Interviewer: The target is uracil phosphoribosyltransferase from Haloquadratum walsbyi: MPIEDRDNAYLITHALAKDTLSQLRDIETEQVAFRKGLVKLGRICGYEIIDGAMETEYAHVQTPLTETTGEQVSGLDNIVIVNVLRAATPFVEGLLKAFPRAKQGVISAGRDEAAGMNQDGMFPITIDYVKLPEITANDTVVVADPMLATGSTMCAVLDHVNDAAKSKPKNLFVLSAVSAPEGLLHVGSEFSSADLLTVAIDDYLDDEGYIVPGLGDAGDRAFRTV

The starting minibinder is: GKEEYEEVKAAVKKVLEDSDVDEDDIDELMELFDEYYEEFGDDDVDEDRLYFLFASIVYIYFGSPELAEKILKLA

The two are predicted to dock like this:
Amino acid sequence: MPIEDRDNAYLITHALAKDTLSQLRDIETEQVAFRKGLVKLGRICGYEIIDGAMETEYAHVQTPLTETTGEQVSGLDNIVIVNVLRAATPFVEGLLKAFPRAKQGVISAGRDEAAGMNQDGMFPITIDYVKLPEITANDTVVVADPMLATGSTMCAVLDHVNDAAKSKPKNLFVLSAVSAPEGLLHVGSEFSSADLLTVAIDDYLDDEGYIVPGLGDAGDRAFRTV
Amino acid sequence: GKEEYEEVKAAVKKVLEDSDVDEDDIDELMELFDEYYEEFGDDDVDEDRLYFLFASIVYIYFGSPELAEKILKLA
Repeated sequence: MPIEDRDNAYLITHALAKDTLSQLRDIETEQVAFRKGLVKLGRICGYEIIDGAMETEYAHVQTPLTETTGEQVSGLDNIVIVNVLRAATPFVEGLLKAFPRAKQGVISAGRDEAAGMNQDGMFPITIDYVKLPEITANDTVVVADPMLATGSTMCAVLDHVNDAAKSKPKNLFVLSAVSAPEGLLHVGSEFSSADLLTVAIDDYLDDEGYIVPGLGDAGDRAFRTV
Repeated sequence: GKEEYEEVKAAVKKVLEDSDVDEDDIDELMELFDEYYEEFGDDDVDEDRLYFLFASIVYIYFGSPELAEKILKLA
């Protein structure tokens, strides 16, 4: 099974996910290929969430020839995907291919880098916009951000998701392409009810808070910011 | 579909024009929207999803959330 349990995260080990991530890491991968790669990775990750974390049930199925039974995935009508602007959008588009009936929430969050890290090694976070659908106990929530560095942004996002929820969702996943060990520990310690999923756990954060080896800035690479 | 895409693009363009965004930036953003839509245009994409997409592109392009928030309010 492509999802592996690690101490503080679940690793998505699908061969095509790892191949796609290698293309995203490659400095020679240009904007369009990078953006398409994020979409592809989001789709694969969505399929892996379905296979690894969602239940199936048997249902009656009428074929053109006869009645039979088939397996159906439970809860596909109750998916909420939270898009953590700005870089998550292509990744979320991939998730939406796996979960076409999902509702989408949007949270705009960023680090206040001018303020620098606080004494706990965390950047102050600004939440600039929140639009979330209603979240209930029947929902599986996937909060998507391709990069999990210090975890500060994700903790702020998860605070807002939890505050907005009418009740605790059935599942709460945090999905990243690349995570630093520091960020996984930070989010995991603050939000024990969230299952952290990532394609790769990289080596460390550098002195400026960037993931190493990483893939650069996913937003800049996907959108050619000038 | 294509008709919805053109309506959303026109609405976003107006937000950018009303916000005094430079014409060269508007032109570049319109090209980025077209490139992105060609990649995803085969999907059954509604207007809200298009507004979220365009808002994220605009946010990344300018490095700040103000215009993106205006676009998100159209959704």

Designer: The structures and binding effects discussed here, however plausible, are computed predictions and not measurements.

Interviewer: The first variant is S56W/E69Q, in the binder's third and fourth helices. The starting design has no reliable placement on the target, so neither Ser56 nor Glu69 has known contacts. Does the pair reduce affinity?

Designer: Yes, predicted affinity decreases. The binder still finds no definite position, so contacts can't explain the loss. The starting design remains the current lead.

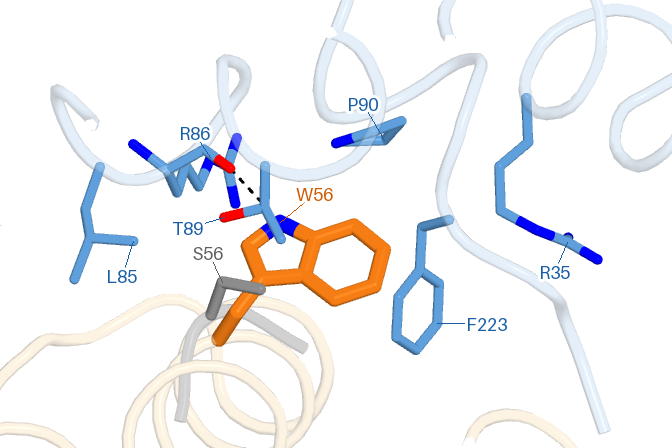
S56W is shown with target Arg35, Leu85, Arg86, Thr89, Pro90 and Phe223, with the old side chain gray, the new one orange and target residues blue. Only one of the repeated predictions is pictured each time, with dashes for its possible hydrogen bonds; the description keeps to bonds found in a majority of the models.

Interviewer: Y61L/G63E replaces the binder's Tyr61 in helix 3 and Gly63 in the following loop, both without assignable partners. How does it change binding?

Designer: It leaves predicted binding about as it is. Removing a ring and adding a charge gives no settled placement, and neither edit is kept.

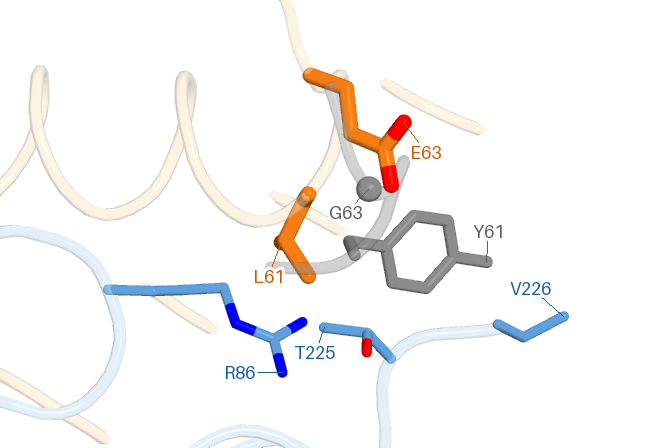
Y61L/G63E is shown with target Arg86, Thr225 and Val226.

Interviewer: The contacts of binder Tyr36, in helix 2, are also unknown. Does Y36H leave binding unchanged?

Designer: Yes, essentially unchanged in the prediction. The complex remains uncertain with the smaller ring, and the tyrosine stays.

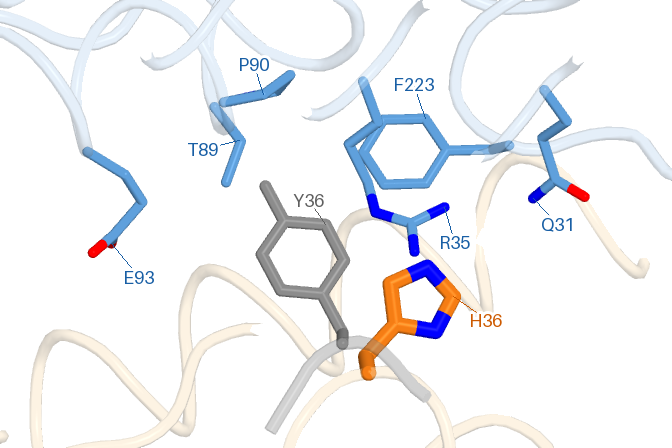
Y36H is shown with target Gln31, Arg35, Thr89, Pro90, Glu93 and Phe223.

Interviewer: R49K/S56Y alters two residues of binder helix 3, again without established partners. Does it reduce affinity?

Designer: Yes, affinity is expected to fall. Lysine keeps the positive charge and tyrosine adds bulk, but without a dependable structure I can't blame either. Both are dropped.

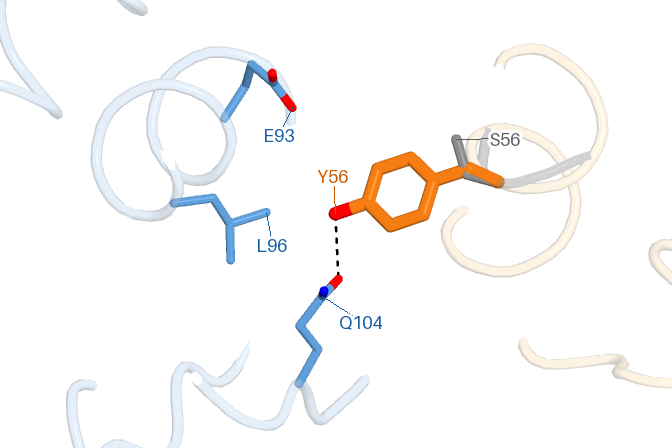
S56Y is shown with target Glu93, Leu96 and Gln104, with the old binder laid onto the new pose.

Interviewer: F52K/E69D puts a charge in place of binder Phe52 and shortens Glu69, neither of which has defined contacts. What happens to binding?

Designer: Computed binding stays about level. There is still no trustworthy interface to interpret, so the current lead stands.

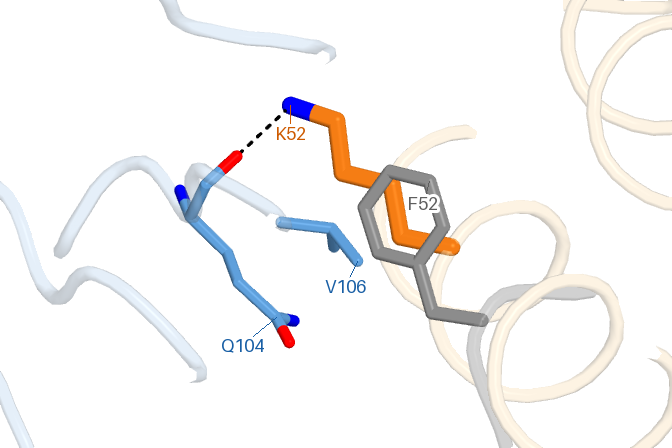
F52K is shown with target Gln104 and Val106.

Interviewer: Binder Leu72 is in helix 4, its partners undetermined. Does L72M leave binding unchanged?

Designer: Yes, the prediction is much the same. A more flexible hydrophobic side chain doesn't resolve where the binder sits, and the edit isn't kept.

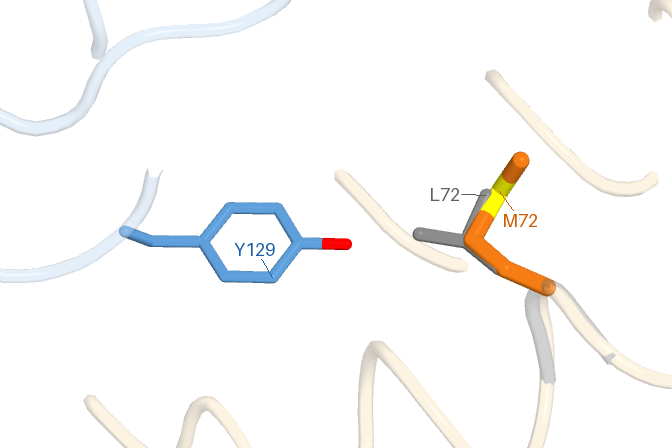
L72M is shown with target Tyr129, with the old binder superimposed on the new pose.

Interviewer: E39Y/E69R removes acids from binder helices 2 and 4, neither with a known partner. Does it weaken affinity?

Designer: Yes, modelled affinity drops. The binder becomes less negative, but its placement remains too doubtful to suggest a cause. Both glutamates stay.

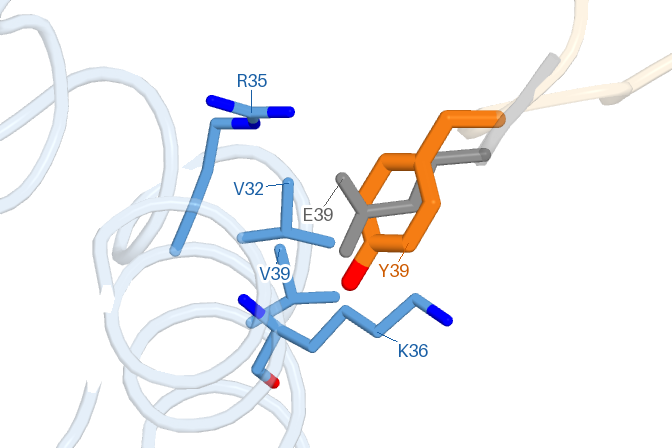
E39Y is shown with target Val32, Arg35, Lys36 and Val39.

Interviewer: F52I/S56E changes binder Phe52 and Ser56 in helix 3, still without assigned contacts. Briefly, how does it affect binding?

Designer: It boosts predicted binding, and the binder now takes a well-defined position. Its Ile52 rests against target Gln104 and Val106. Its Glu56 lies against target Leu85, Arg86, Ala87, Thr89 and Phe223, hydrogen bonding to the side chain and backbone of Thr89. Those bonds may anchor the helix, though the two edits can't be separated here. This becomes the current lead.

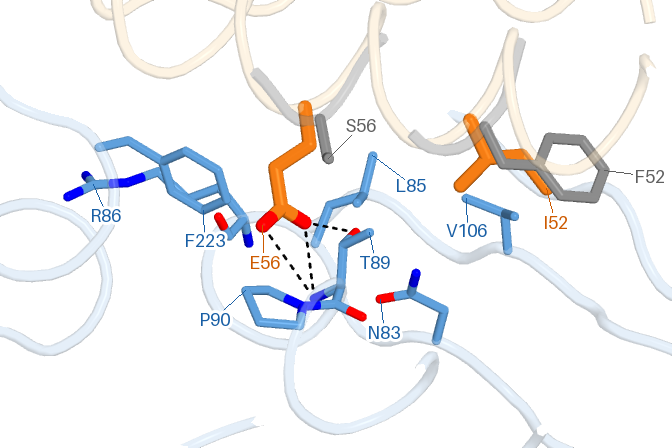
F52I/S56E is shown with target Asn83, Leu85, Arg86, Thr89, Val106 and Phe223.

Interviewer: Binder Ala68, in helix 4, makes no consistent contact with the target. Does A68M leave binding unchanged?

Designer: No, predicted binding goes up. Met68 reaches target Leu85, Val106 and Tyr129, probably covering a hydrophobic patch that alanine is too short to reach. The binder also shifts: its Phe40 meets target Glu93, and its Ile52 leaves target Val106. Its Glu56 gains a hydrogen bond to target Asn83 but comes near the like charge of Glu93. A68M is carried forward.

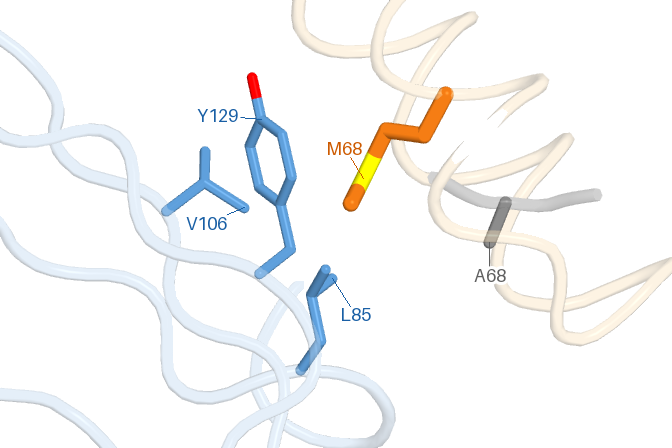
A68M is shown with target Leu85, Val106 and Tyr129.

Interviewer: M68I replaces that methionine, which lies against target Leu85, Val106 and Tyr129. Does it reduce affinity?

Designer: Yes, predicted affinity falls sharply, and the binder loses its reliable placement. Isoleucine is hydrophobic too, but it is shorter and branches near the backbone, so the patch seems to need methionine's reach or flexibility. Met68 stays.

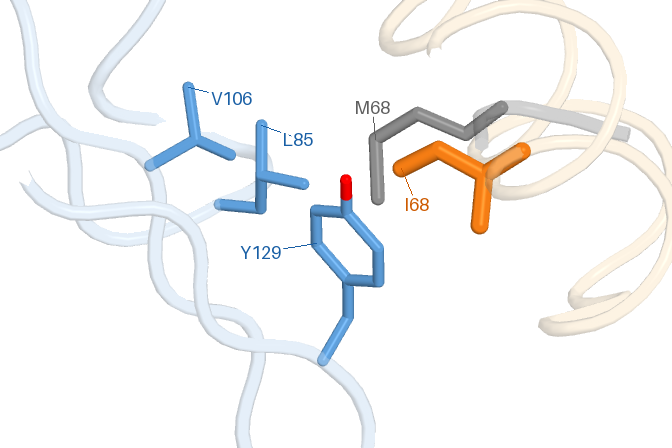
M68I is shown with target Leu85, Val106 and Tyr129.

Interviewer: Binder Val15, in helix 1, has no lasting target contact, while Leu53, in helix 3, grazes target Thr89 and Glu93. How does V15I/L53F change binding?

Designer: It erodes computed binding. Ile15 makes no steady contact either, and Phe53 only brushes target Glu93. The salt bridge to target Lys97 passes from binder Asp42 to Asp43, and binder Pro65 leaves target Asp128. These changes don't clearly explain the loss, and the pair is dropped.

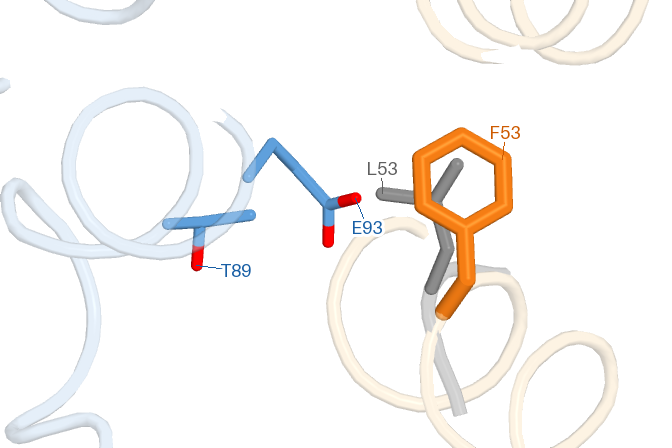
L53F is shown with target Thr89 and Glu93.

Interviewer: Binder Ile52 touches target Gln104, and binder Pro65, in helix 4, touches target Asp128. Does I52F/P65A leave binding unchanged?

Designer: No, predicted binding rises greatly. The restored Phe52 spreads across target Gln104, Val106 and Lys131, while Ala65 keeps the contact with Asp128. The backbone of binder Phe40 also gains a hydrogen bond with target Lys97. The ring may cover the target's strands better, and losing proline may relax the helix, but neither edit is isolated. The current lead now carries S56E/P65A/A68M.

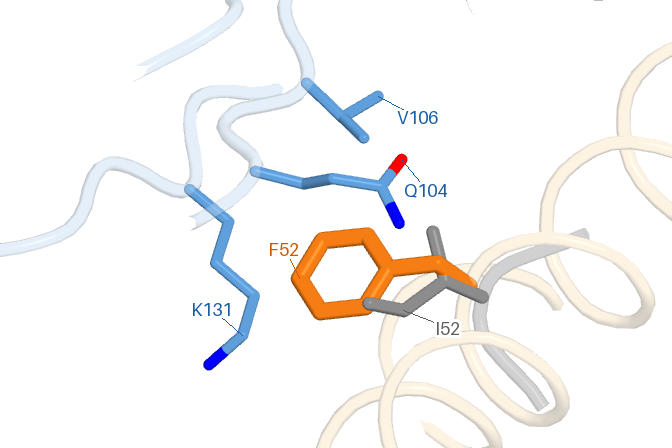
I52F is shown with target Gln104, Val106 and Lys131.

Interviewer: Now L53F comes alone, replacing the leucine that skims target Thr89 and Glu93. Does it reduce affinity?

Designer: No, modelled affinity holds steady. Phe53 settles against target Glu93. Binder Arg49 trades its salt bridge with that glutamate for contact with target Gln104 and a hydrogen bond to the backbone of Pro100, while binder Glu35 loses its bridge to target Arg35. Gains and losses may cancel, and the current lead stands.

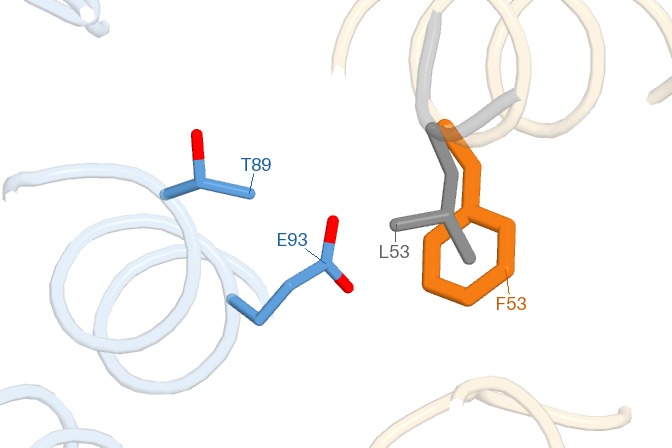
L53F is shown with target Thr89 and Glu93.

Interviewer: In binder helix 2, Tyr36 lies against target Arg35 and Phe223, and Glu39 forms a salt bridge with Arg35 and touches Lys36. In the binder's next loop, Gly41 just reaches target Lys97. What does Y36W/E39D/G41Q do to binding?

Designer: It weakens predicted binding. Trp36 adds contacts with target Thr89 and Pro90, and Asp39 pairs with both Arg35 and Lys36, while Gln41 has no stable partner. However, binder Phe40 loses target Pro90 and its backbone bond with Lys97. The larger ring may displace its neighbour, though any of the edits could be responsible. None is kept, despite the new contacts.

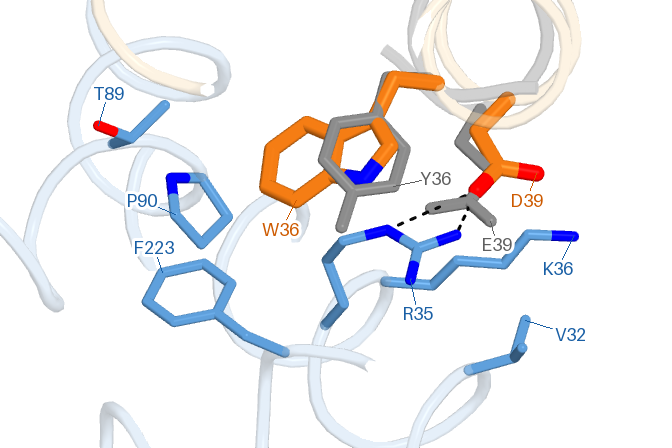
Y36W/E39D is shown with target Val32, Arg35, Lys36, Thr89, Pro90 and Phe223.

Interviewer: Y36E/E39D changes the same binder tyrosine and glutamate, both partners of target Arg35. Does it leave binding unchanged?

Designer: No, computed binding goes down steeply. Glu36 forms a salt bridge with target Arg35 but gives up Phe223, Asp39 no longer pairs with Arg35, and both acids sit near target Glu93. Binder Phe40 also loses target Val39 and Pro90. Charge repulsion and lost hydrophobic packing are plausible causes, and the pair is discarded.

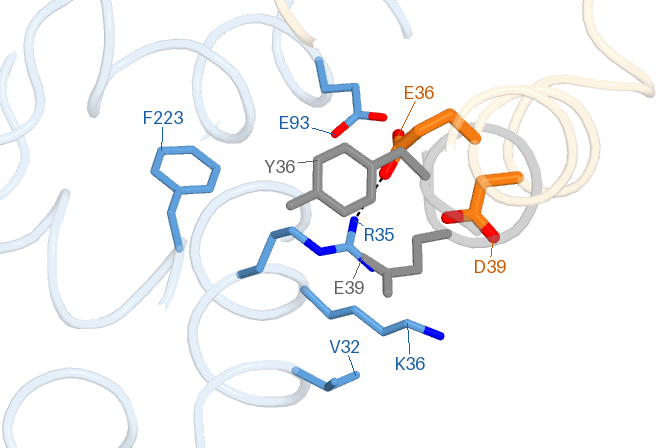
Y36E/E39D is shown with target Val32, Arg35, Lys36, Glu93 and Phe223.

Interviewer: Binder Phe40, ending helix 2, contacts target Arg35, Val39, Pro90 and Glu93, with a backbone bond to Lys97. Binder Gly41 and Leu53 make only glancing contacts. Does F40M/G41M/L53F reduce affinity?

Designer: No, affinity is predicted to increase. Met40 preserves the old contacts, Met41 and Phe53 both press against target Glu93, and binder Glu56 gains target Val106. Fuller packing around that target helix may account for it. Since L53F alone is about neutral, the methionines probably matter, perhaps in concert with it. All three join the current lead.

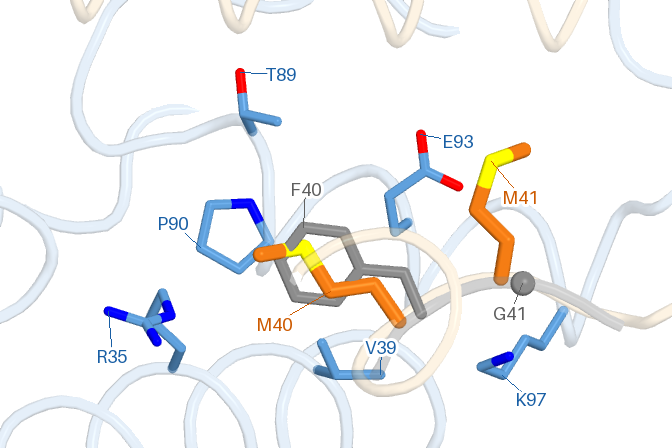
F40M/G41M is shown with target Arg35, Val39, Thr89, Pro90, Glu93 and Lys97.

Interviewer: Binder Glu56 hydrogen bonds to target Asn83 and Thr89 and touches Leu85 and Val106, close to the negative Glu93. How does E56Y change binding?

Designer: It leaves expected binding roughly as it is. Tyr56 covers much the same surface and hydrogen bonds to target Gln104 instead. Binder Ile60 gains target Arg86 and Thr89, while binder Met41 loses Glu93. New contacts and relief from repulsion may offset the lost interactions. Glu56 stays, but its charge doesn't appear essential here.

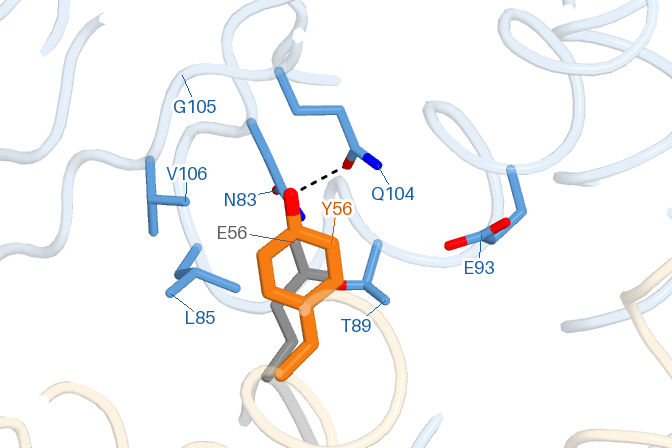
E56Y is shown with target Asn83, Leu85, Thr89, Glu93, Gln104 and Val106.

Interviewer: Binder Arg49 leans on target Leu96, and binder Phe52 covers target Gln104, Val106 and Lys131. Does R49V/F52N leave binding unchanged?

Designer: No, predicted binding goes down. Both smaller residues merely brush target Gln104. Binder Tyr59 gains a hydrogen bond to target Asp128, but that apparently doesn't make up for the lost packing. Neither edit can be singled out, and neither is kept.

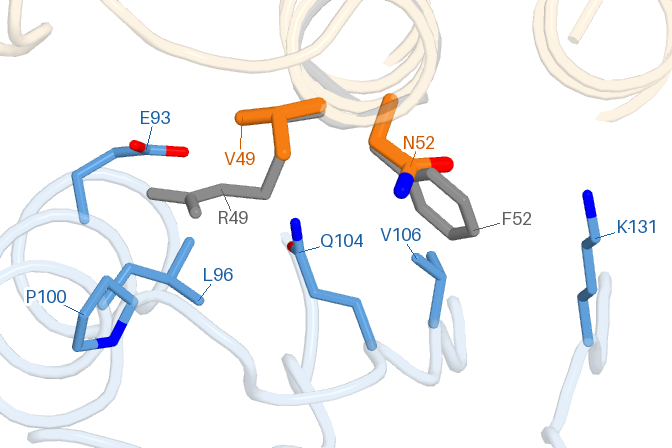
R49V/F52N is shown with target Glu93, Leu96, Pro100, Gln104, Val106 and Lys131.

Interviewer: Binder Met41 touches target Glu93, and binder Glu56 sits near that acid while bonding to target Asn83 and Thr89. Does M41G/E56K reduce affinity?

Designer: Yes, modelled affinity decreases, even though Lys56 forms a salt bridge with target Glu93 and a hydrogen bond with Gln104. Gly41 makes a backbone bond with target Lys97, but the methionine's packing is gone, as are the bonds to Asn83 and Thr89. Binder Asp42 also loses its salt bridge with Lys97. Together these losses probably outweigh the new charge pair, and the current lead stands.

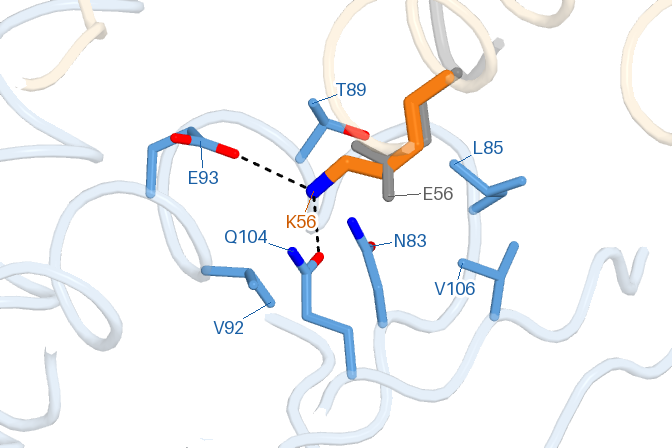
E56K is shown with target Asn83, Leu85, Thr89, Glu93, Gln104 and Val106.

Interviewer: Which design comes out best overall?

Designer: The one carrying F40M/G41M/L53F/S56E/P65A/A68M. It has a confidently modelled interface and is predicted to bind far better than the start. Its sequence is: GKEEYEEVKAAVKKVLEDSDVDEDDIDELMELFDEYYEEMMDDDVDEDRLYFFFAEIVYIYFGSAELMEKILKLA

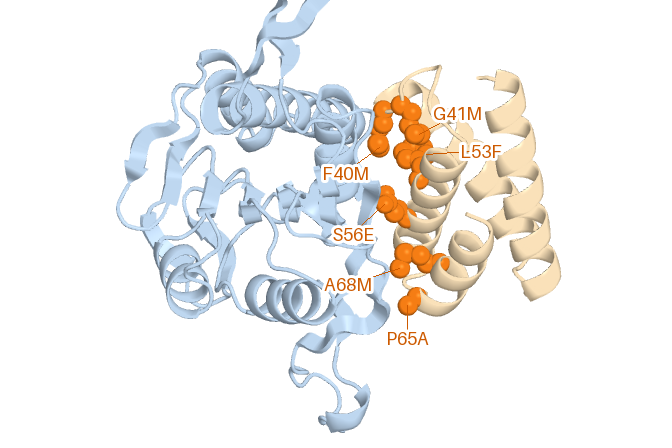
The whole final complex is shown with the target pale blue, the binder pale orange and the side chains that differ from the start as orange spheres.

Interviewer: What does this target want from a binder?

Designer: The predictions favor hydrophobic cover over the target's Leu85, Val106 and Tyr129. The clearest case is a long, flexible methionine at binder position 68. Nearby, they favor an aromatic ring at 52 against target Gln104, Val106 and Lys131, along with alanine at 65, although that evidence comes from paired edits. Binder position 56 suits a side chain that both packs and hydrogen bonds, with glutamate and tyrosine about equal once the interface is established.

On the target's helices, the favored arrangement has binder Tyr36 against target Arg35 and Phe223, and binder Met40, Met41 and Phe53 grouped around target Glu93. Acids supply the salt bridges, from binder Glu35 and Glu39 to target Arg35, and from binder Asp42 to target Lys97.

The predictions argue against a short or branched residue like alanine or isoleucine at binder position 68. They also disfavor shrinking 49 and 52 together, and bringing acids at 36 and 39 close to target Glu93. An added salt bridge or a larger ring is no assurance of better predicted binding when existing packing is lost along the way.